Client: A phenylalanine on a helix sits amid the largely charged site on my target, a bacterial plasmid stabilization protein.

The target sequence is: MTANHLSNPAYRVELTRKAAKELKKIQREDRAVFEKIIACLRSLGDDPYMTGVKKLQGEEGYRARVGNYRILYTIDNGAVVVEVFRVGHRREVYRGL

My starting nanobody is: QVQLVESGGGLVQPGGSLRLSCAASGFDLGGGAIQAMGWFRQAPGQGLEAVAAIILRVDYTYYADSVKGRFTISRDNSKNTLYLQMNSLRAEDTAVYYCAATRGIYPLDPSKYAYWGQGTLVTVSS

The two are predicted to dock like this:
Amino acid sequence: MTANHLSNPAYRVELTRKAAKELKKIQREDRAVFEKIIACLRSLGDDPYMTGVKKLQGEEGYRARVGNYRILYTIDNGAVVVEVFRVGHRREVYRGL
Amino acid sequence: QVQLVESGGGLVQPGGSLRLSCAASGFDLGGGAIQAMGWFRQAPGQGLEAVAAIILRVDYTYYADSVKGRFTISRDNSKNTLYLQMNSLRAEDTAVYYCAATRGIYPLDPSKYAYWGQGTLVTVSS
């Protein structure tokens, strides 16, 4: 059985206020990275379990990678929503979790 | 109550320009509750087509390939209004244009938009 006919419903991707502020800062500092992050957010909407994501340890959620940057998000399968709650450099994004 | 009211449609010759407006009420464009807005269109006998969208919190814009370079989406938070500037219009741009809003950031998928205006007709004809 191929996976093509078992594709999951598309998820609504939402940004928290904090994640949106972080993403806006990246947009101003490095537009190329910003655009790659936006592309990754679209991909998470298609499959939030896509290859390369990892479950967070000791915290609810997942992380996706874009170069040296990380996208932290939760998945609500009941509401079919991905909520992005942090976006930032790998050295900083886990701070305050 | 979220409401979206489009205006600015009409009859225009090929090569001409129009600016569509979408007045929003029931939420603030800068408030964060609505995370994306967009313009969609439907030509006679056709399905709904995405035209342009904006992720409000980061001012990131998307365009259908058919309108890139000719159309510009923008907004004015002080007037709570979304705009579509349409230049170099062609006959295939003839459609009813709808303004729409969503809480998500998946901007070119009409199935993700919960709030819709009633539409404004744009006719491009010589």

Consultant: Every structure and binding outcome here is computed, not measured. Numbering is sequential along each chain, not by an antibody scheme. Residues are the nanobody's unless I call them the target's, and each variant is compared with the baseline, the best design so far.

Client: Is binding enhanced by p.Val58Tyr/p.Gly104Met?

Consultant: No, predicted binding is greatly diminished. Val58 in CDR2 nestles against target Leu23, Lys24 and Phe34, while Gly104 in CDR3 skims the target strand from Arg12 to Glu14. The variant has no reliable pose, and either larger side chain might cause crowding.

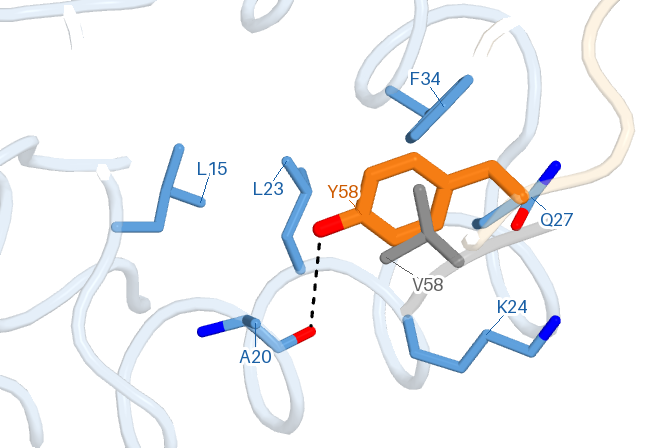
Mutation p.Val58Tyr near target Leu23, Lys24 and Phe34, with the old side chain gray, the new orange and target residues blue. Only one of the repeated predictions is pictured each time, with dashes for its possible hydrogen bonds; the text follows the consensus of the predictions, so the two can differ.

Client: Would dropping p.Arg103Lys/p.Ile105Pro mean missing a better binder?

Consultant: No, drop it; predicted binding declines sharply. Arg103 only grazes the target, but Ile105 lies against target Val13, Leu15 and Leu41 and hydrogen-bonds to that valine, backbone to backbone. No convincing complex forms. Proline lacks a backbone NH and may break this pairing, though its effect isn't isolated.

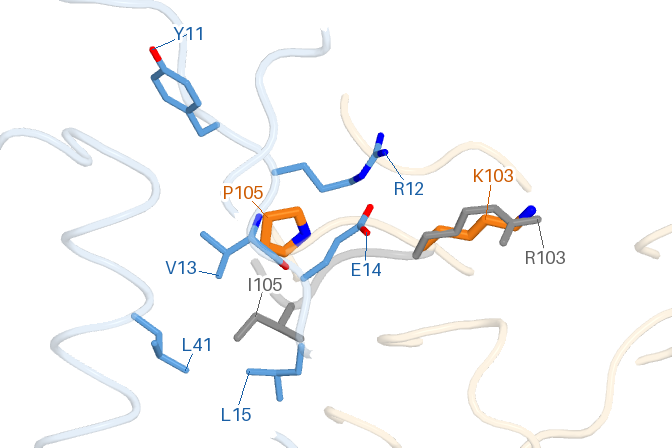
Variant p.Arg103Lys/p.Ile105Pro laid onto the earlier pose, beside target Val13, Leu15 and Leu41.

Client: Does p.Gly104Val make this a weaker binder?

Consultant: Yes, far weaker in the predictions, with no dependable placement. Glycine's close approach to the target strand probably leaves little room for a side chain, which also fits the methionine result.

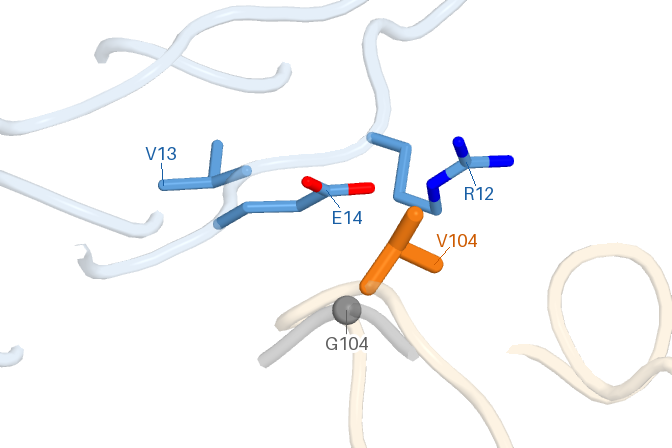
Mutation p.Gly104Val laid onto the earlier pose, beside target Arg12, Val13 and Glu14.

Client: Evaluate p.Asp28Thr/p.Gly32Ile: better, worse or equivalent?

Consultant: A better predicted binder, and the new baseline. In CDR1, position 28 makes no lasting contact either way, while Ile32 gains one with target Arg17. Arg57 gives up its packing on that arginine and its hydrogen bond to target Leu15's backbone. Isoleucine may help by covering the arginine's hydrocarbon stem, but neither mutation appears alone.

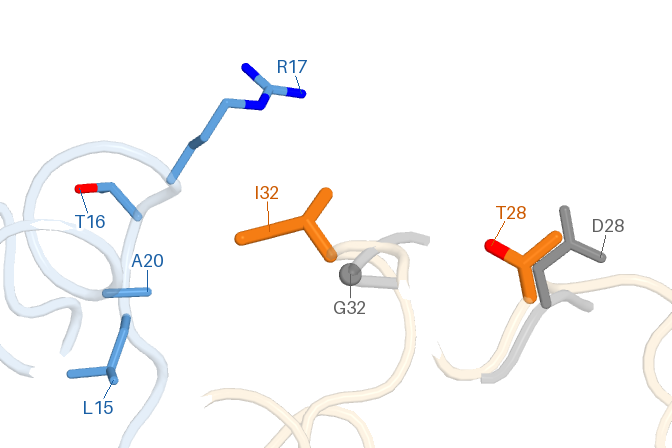
Variant p.Asp28Thr/p.Gly32Ile with target Leu15, Arg17 and Ala20.

Client: On that baseline, does p.Val58Tyr alone enhance binding?

Consultant: No, modelled binding is much diminished, and the pose becomes uncertain. The helical patch of target Leu23, Lys24 and Phe34 apparently accommodates compact valine but not a large ring.

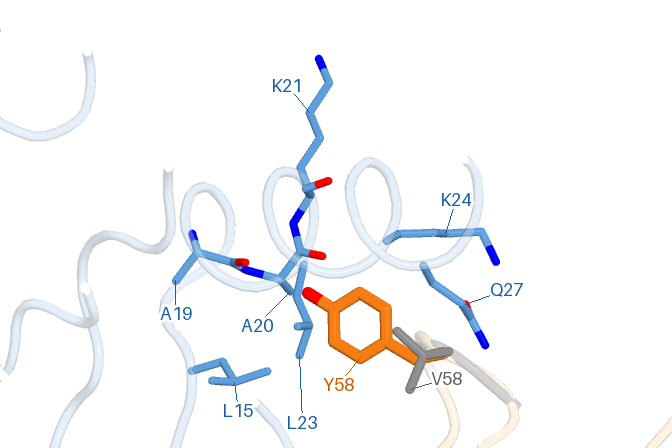
Mutation p.Val58Tyr laid onto the earlier pose, near target Leu23, Lys24 and Gln27.

Client: If I drop p.Tyr60Phe/p.Arg103Gln, do I miss a better binder?

Consultant: No, expected binding falls steeply. In the baseline, Tyr60 rests on target Phe34 and Glu35, and Arg103 forms a salt bridge with target Glu14, despite lying near target Arg12. The variant removes a hydroxyl and a positive charge, and either loss could explain its lack of a credible pose.

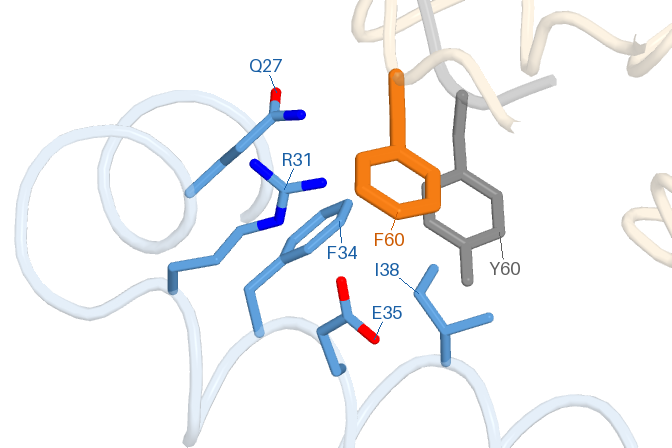
Mutation p.Tyr60Phe with target Phe34, Glu35 and Ile38.

Client: Does p.Pro107Gly weaken the binder?

Consultant: No, it is predicted to be stronger, and becomes the baseline. Proline makes no steady contact and glycine merely brushes target Arg42, but other contacts shift. Tyr62 gains a hydrogen bond to that arginine. Tyr106 leaves it to lie against target Arg12 and hydrogen-bond to target Tyr11's backbone. Glycine's flexibility plausibly lets CDR3 settle differently.

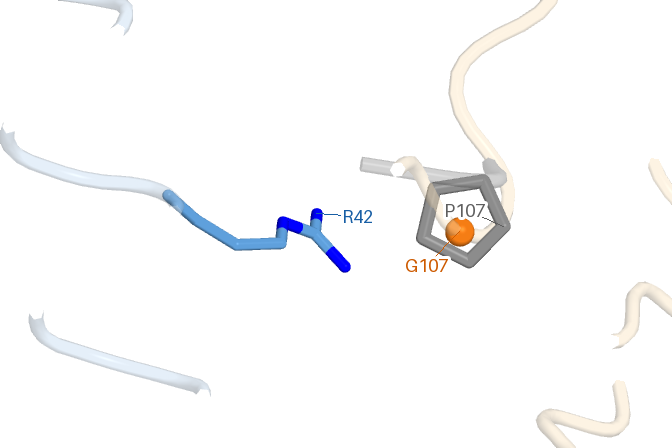
Mutation p.Pro107Gly near target Arg42, with the old binder laid onto the new pose.

Client: Is p.Leu29Phe/p.Ala36Leu better, worse or equivalent?

Consultant: A far worse binder, by prediction. Neither position holds a target contact before or after, yet Gln35 loses its packing against target Leu15, and Tyr62 its bond to target Arg42. The added bulk may distort the nanobody, but direct contacts don't explain this result.

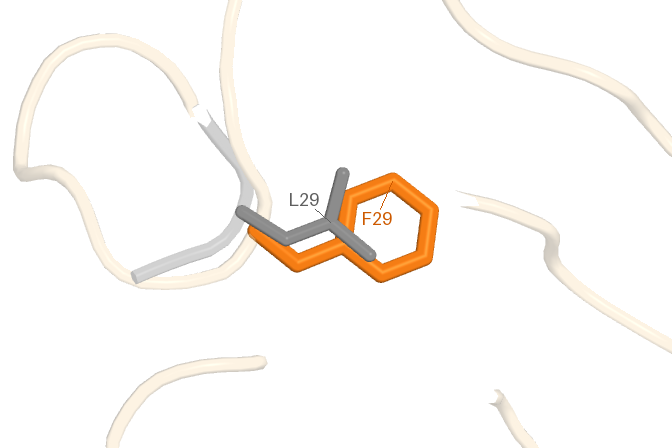
Mutation p.Leu29Phe, with no target residue close enough to draw.

Client: Is binding enhanced by p.Ala114Asp?

Consultant: No, computed binding is essentially unaltered, so the baseline stays. Alanine has no stable contact, and aspartate only just reaches target Arg12, presumably too glancingly for the opposite charges to matter.

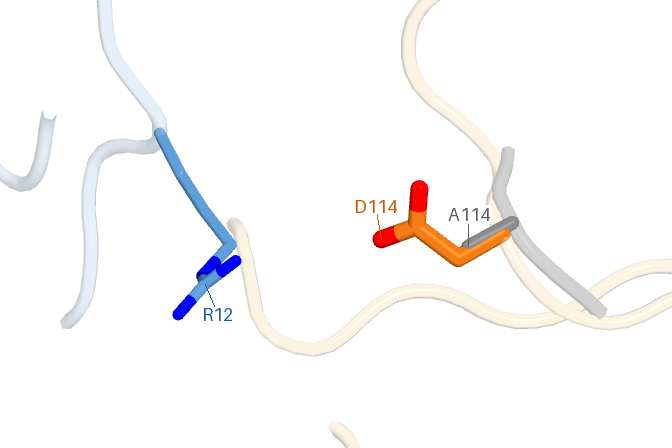
Mutation p.Ala114Asp with target Arg12.

Client: Would leaving out p.Tyr60Thr cost me a better binder?

Consultant: No, predicted binding declines heavily. Tyr60 now spans target Arg31, Phe34 and Glu35 along a helix. Threonine yields no trustworthy pose, probably because it is too short to cover that surface.

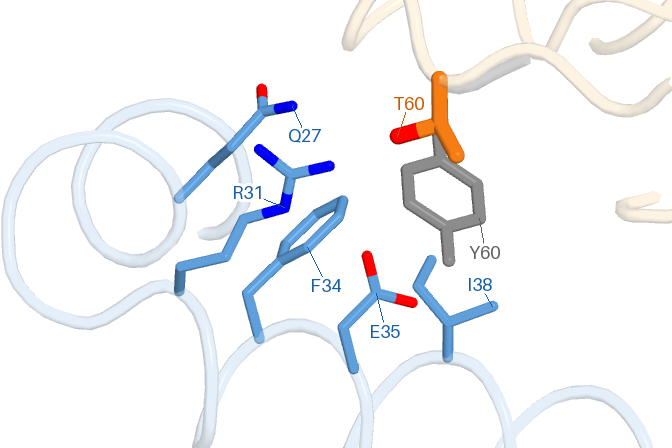
Mutation p.Tyr60Thr with target Arg31, Phe34 and Glu35.

Client: Does p.Tyr60His/p.Ile105Val make the binder weaker?

Consultant: Yes, much weaker as modelled, with no clear docking position. Histidine offers target Phe34 a smaller, more polar ring, and valine offers target Val13, Leu15 and Leu41 less hydrophobic surface. Either could be responsible.

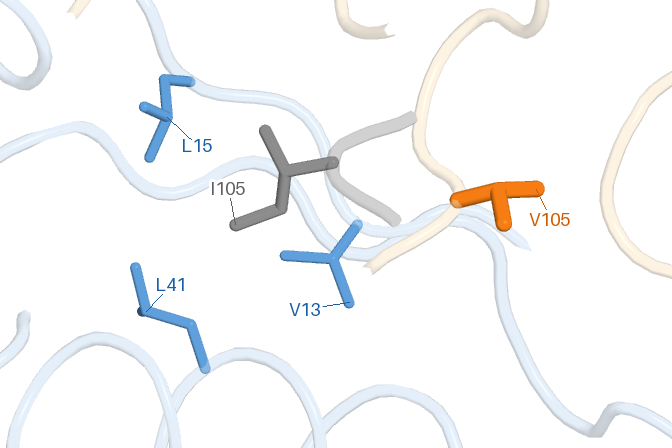
Mutation p.Ile105Val laid onto the earlier pose, beside target Val13, Leu15 and Leu41.

Client: Evaluate p.Gly30Asp/p.Gln35Thr against the baseline.

Consultant: A much worse predicted binder. Gly30 grazes target Arg17, while Gln35 lies against target Glu14 and Leu15 and hydrogen-bonds to the latter's backbone. The variant has no settled pose. Threonine may be too short for that bond, although the aspartate could also contribute.

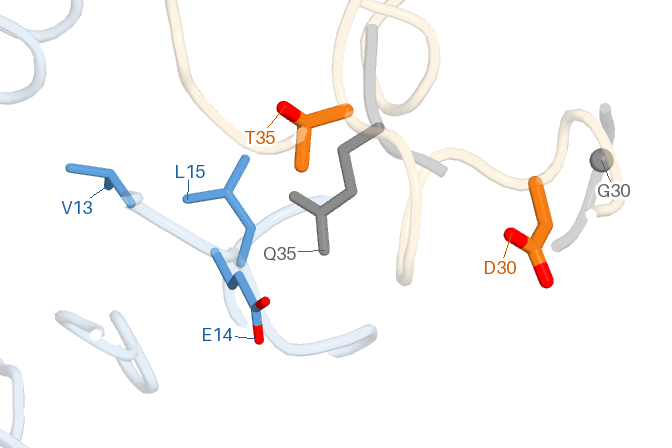
Variant p.Gly30Asp/p.Gln35Thr with target Val13, Glu14 and Leu15.

Client: Does p.Val58Glu enhance binding?

Consultant: No, expected binding is severely diminished. Glutamate could in principle pair with target Lys24, but no reliable complex emerges. Placing a charge against target Leu23 and Phe34 likely costs too much.

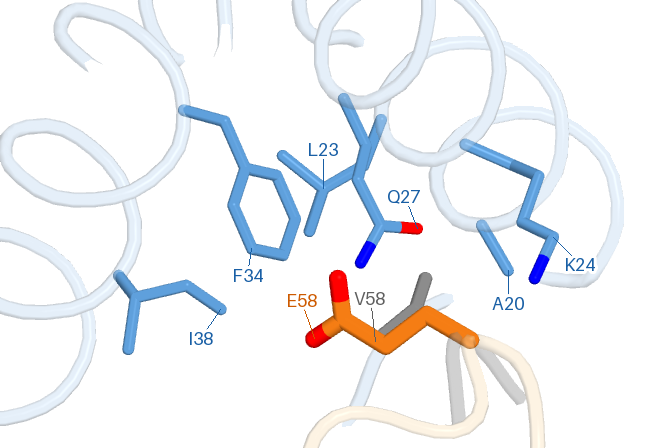
Mutation p.Val58Glu laid onto the earlier pose, near target Leu23, Lys24 and Phe34.

Client: Would I miss a better binder by dropping p.Val58Lys?

Consultant: No, predicted binding plunges, again without a credible pose. Lysine would bring like charge toward target Lys24. Together, tyrosine, glutamate and lysine suggest that this position needs something both small and nonpolar.

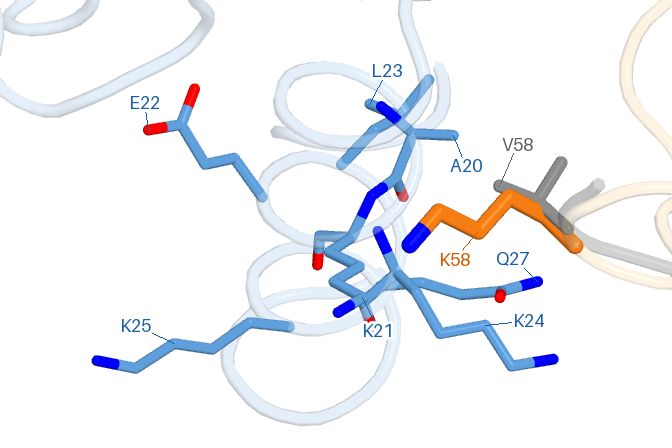
Mutation p.Val58Lys laid onto the earlier pose, near target Leu23, Lys24 and Gln27.

Client: Does p.Arg57Asp weaken binding?

Consultant: Yes, the prediction is far weaker. Arg57 rests on target Ala20, close to the like charge of target Arg17. Aspartate removes that repulsion but scarcely reaches target Ala20, Lys21 and Lys24, and Asp59 loses its salt bridge to target Lys24. Those losses seem to outweigh the better charge match.

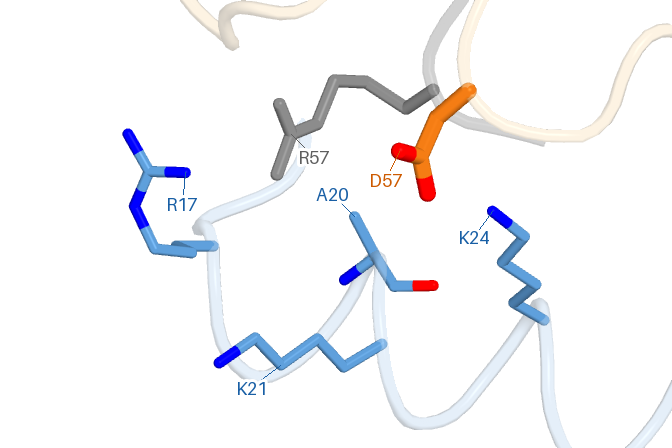
Mutation p.Arg57Asp with target Arg17, Ala20, Lys21 and Lys24.

Client: And p.Asp59Trp/p.Gly104Phe: better, worse or equivalent?

Consultant: Far worse in predicted binding, with no dependable pose. Tryptophan cannot keep Asp59's salt bridge to target Lys24, and phenylalanine probably crowds the target strand, as inferred for valine at 104. Their shares can't be separated.

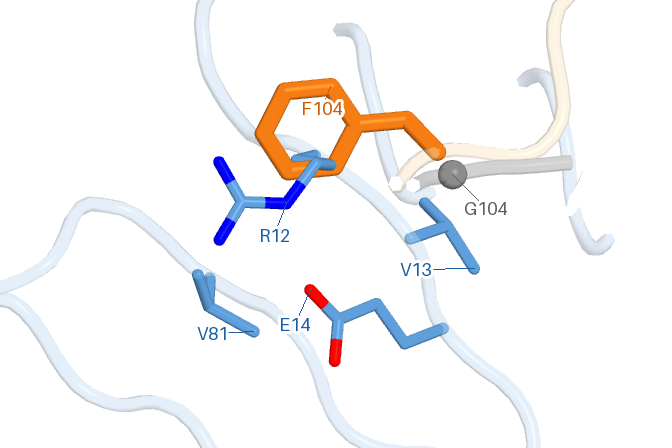
Mutation p.Gly104Phe laid onto the earlier pose, beside target Arg12, Val13 and Glu14.

Client: Is binding enhanced by p.Tyr60Thr/p.Gly107Glu?

Consultant: No, computed binding is greatly diminished, and the placement is uncertain. Removing the ring that covers target Phe34 is already damaging alone, so this says little about glutamate replacing glycine near target Arg42.

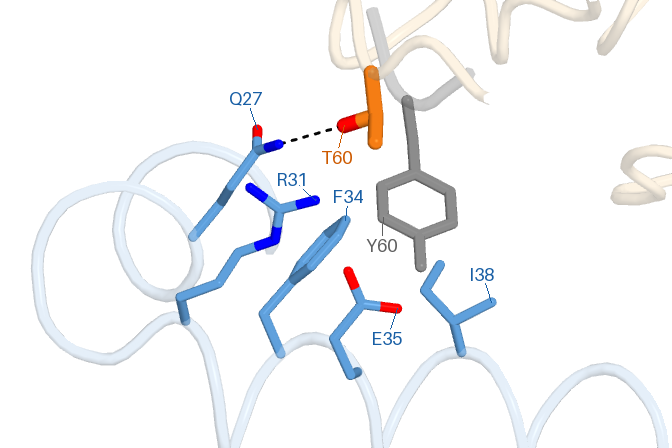
Mutation p.Tyr60Thr beside target Arg31, Phe34 and Glu35.

Client: Which design comes out best overall?

Consultant: The one carrying p.Asp28Thr/p.Gly32Ile/p.Pro107Gly. It is predicted to bind far better than the start, with moderate confidence in its interface.

Its sequence is: QVQLVESGGGLVQPGGSLRLSCAASGFTLGGIAIQAMGWFRQAPGQGLEAVAAIILRVDYTYYADSVKGRFTISRDNSKNTLYLQMNSLRAEDTAVYYCAATRGIYGLDPSKYAYWGQGTLVTVSS

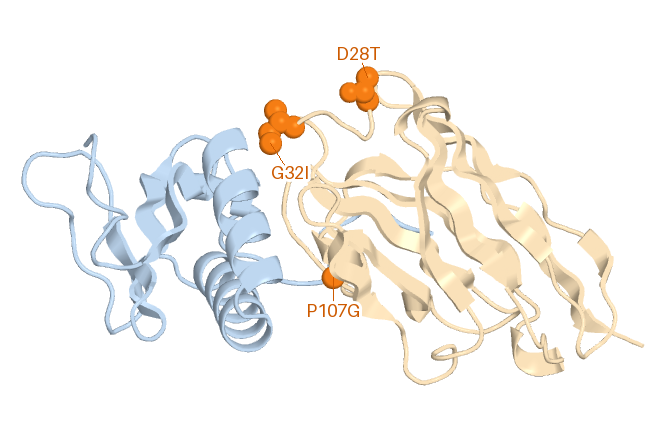
The whole final complex, with the target pale blue, the binder pale orange and side chains that differ from the start as orange spheres.

Client: What does this target want from a binder?

Consultant: On the target's helices, the predictions favor small, nonpolar Val58 and aromatic Tyr60 around target Phe34, with long Arg57 and acidic Asp59 alongside. On the target's strand, they favor glycine at 104. They also support keeping Ile105 and Gln35 for their packing and hydrogen bonds to the target backbone, though those two change only in paired mutations.

The predicted gains lie around this core: hydrophobic Ile32 by target Arg17, introduced together with Thr28, and flexible Gly107. The predictions argue against bulk or charge at 58, a side chain at 104, a short residue at 60, aspartate at 57, and enlarging 29 and 36 together.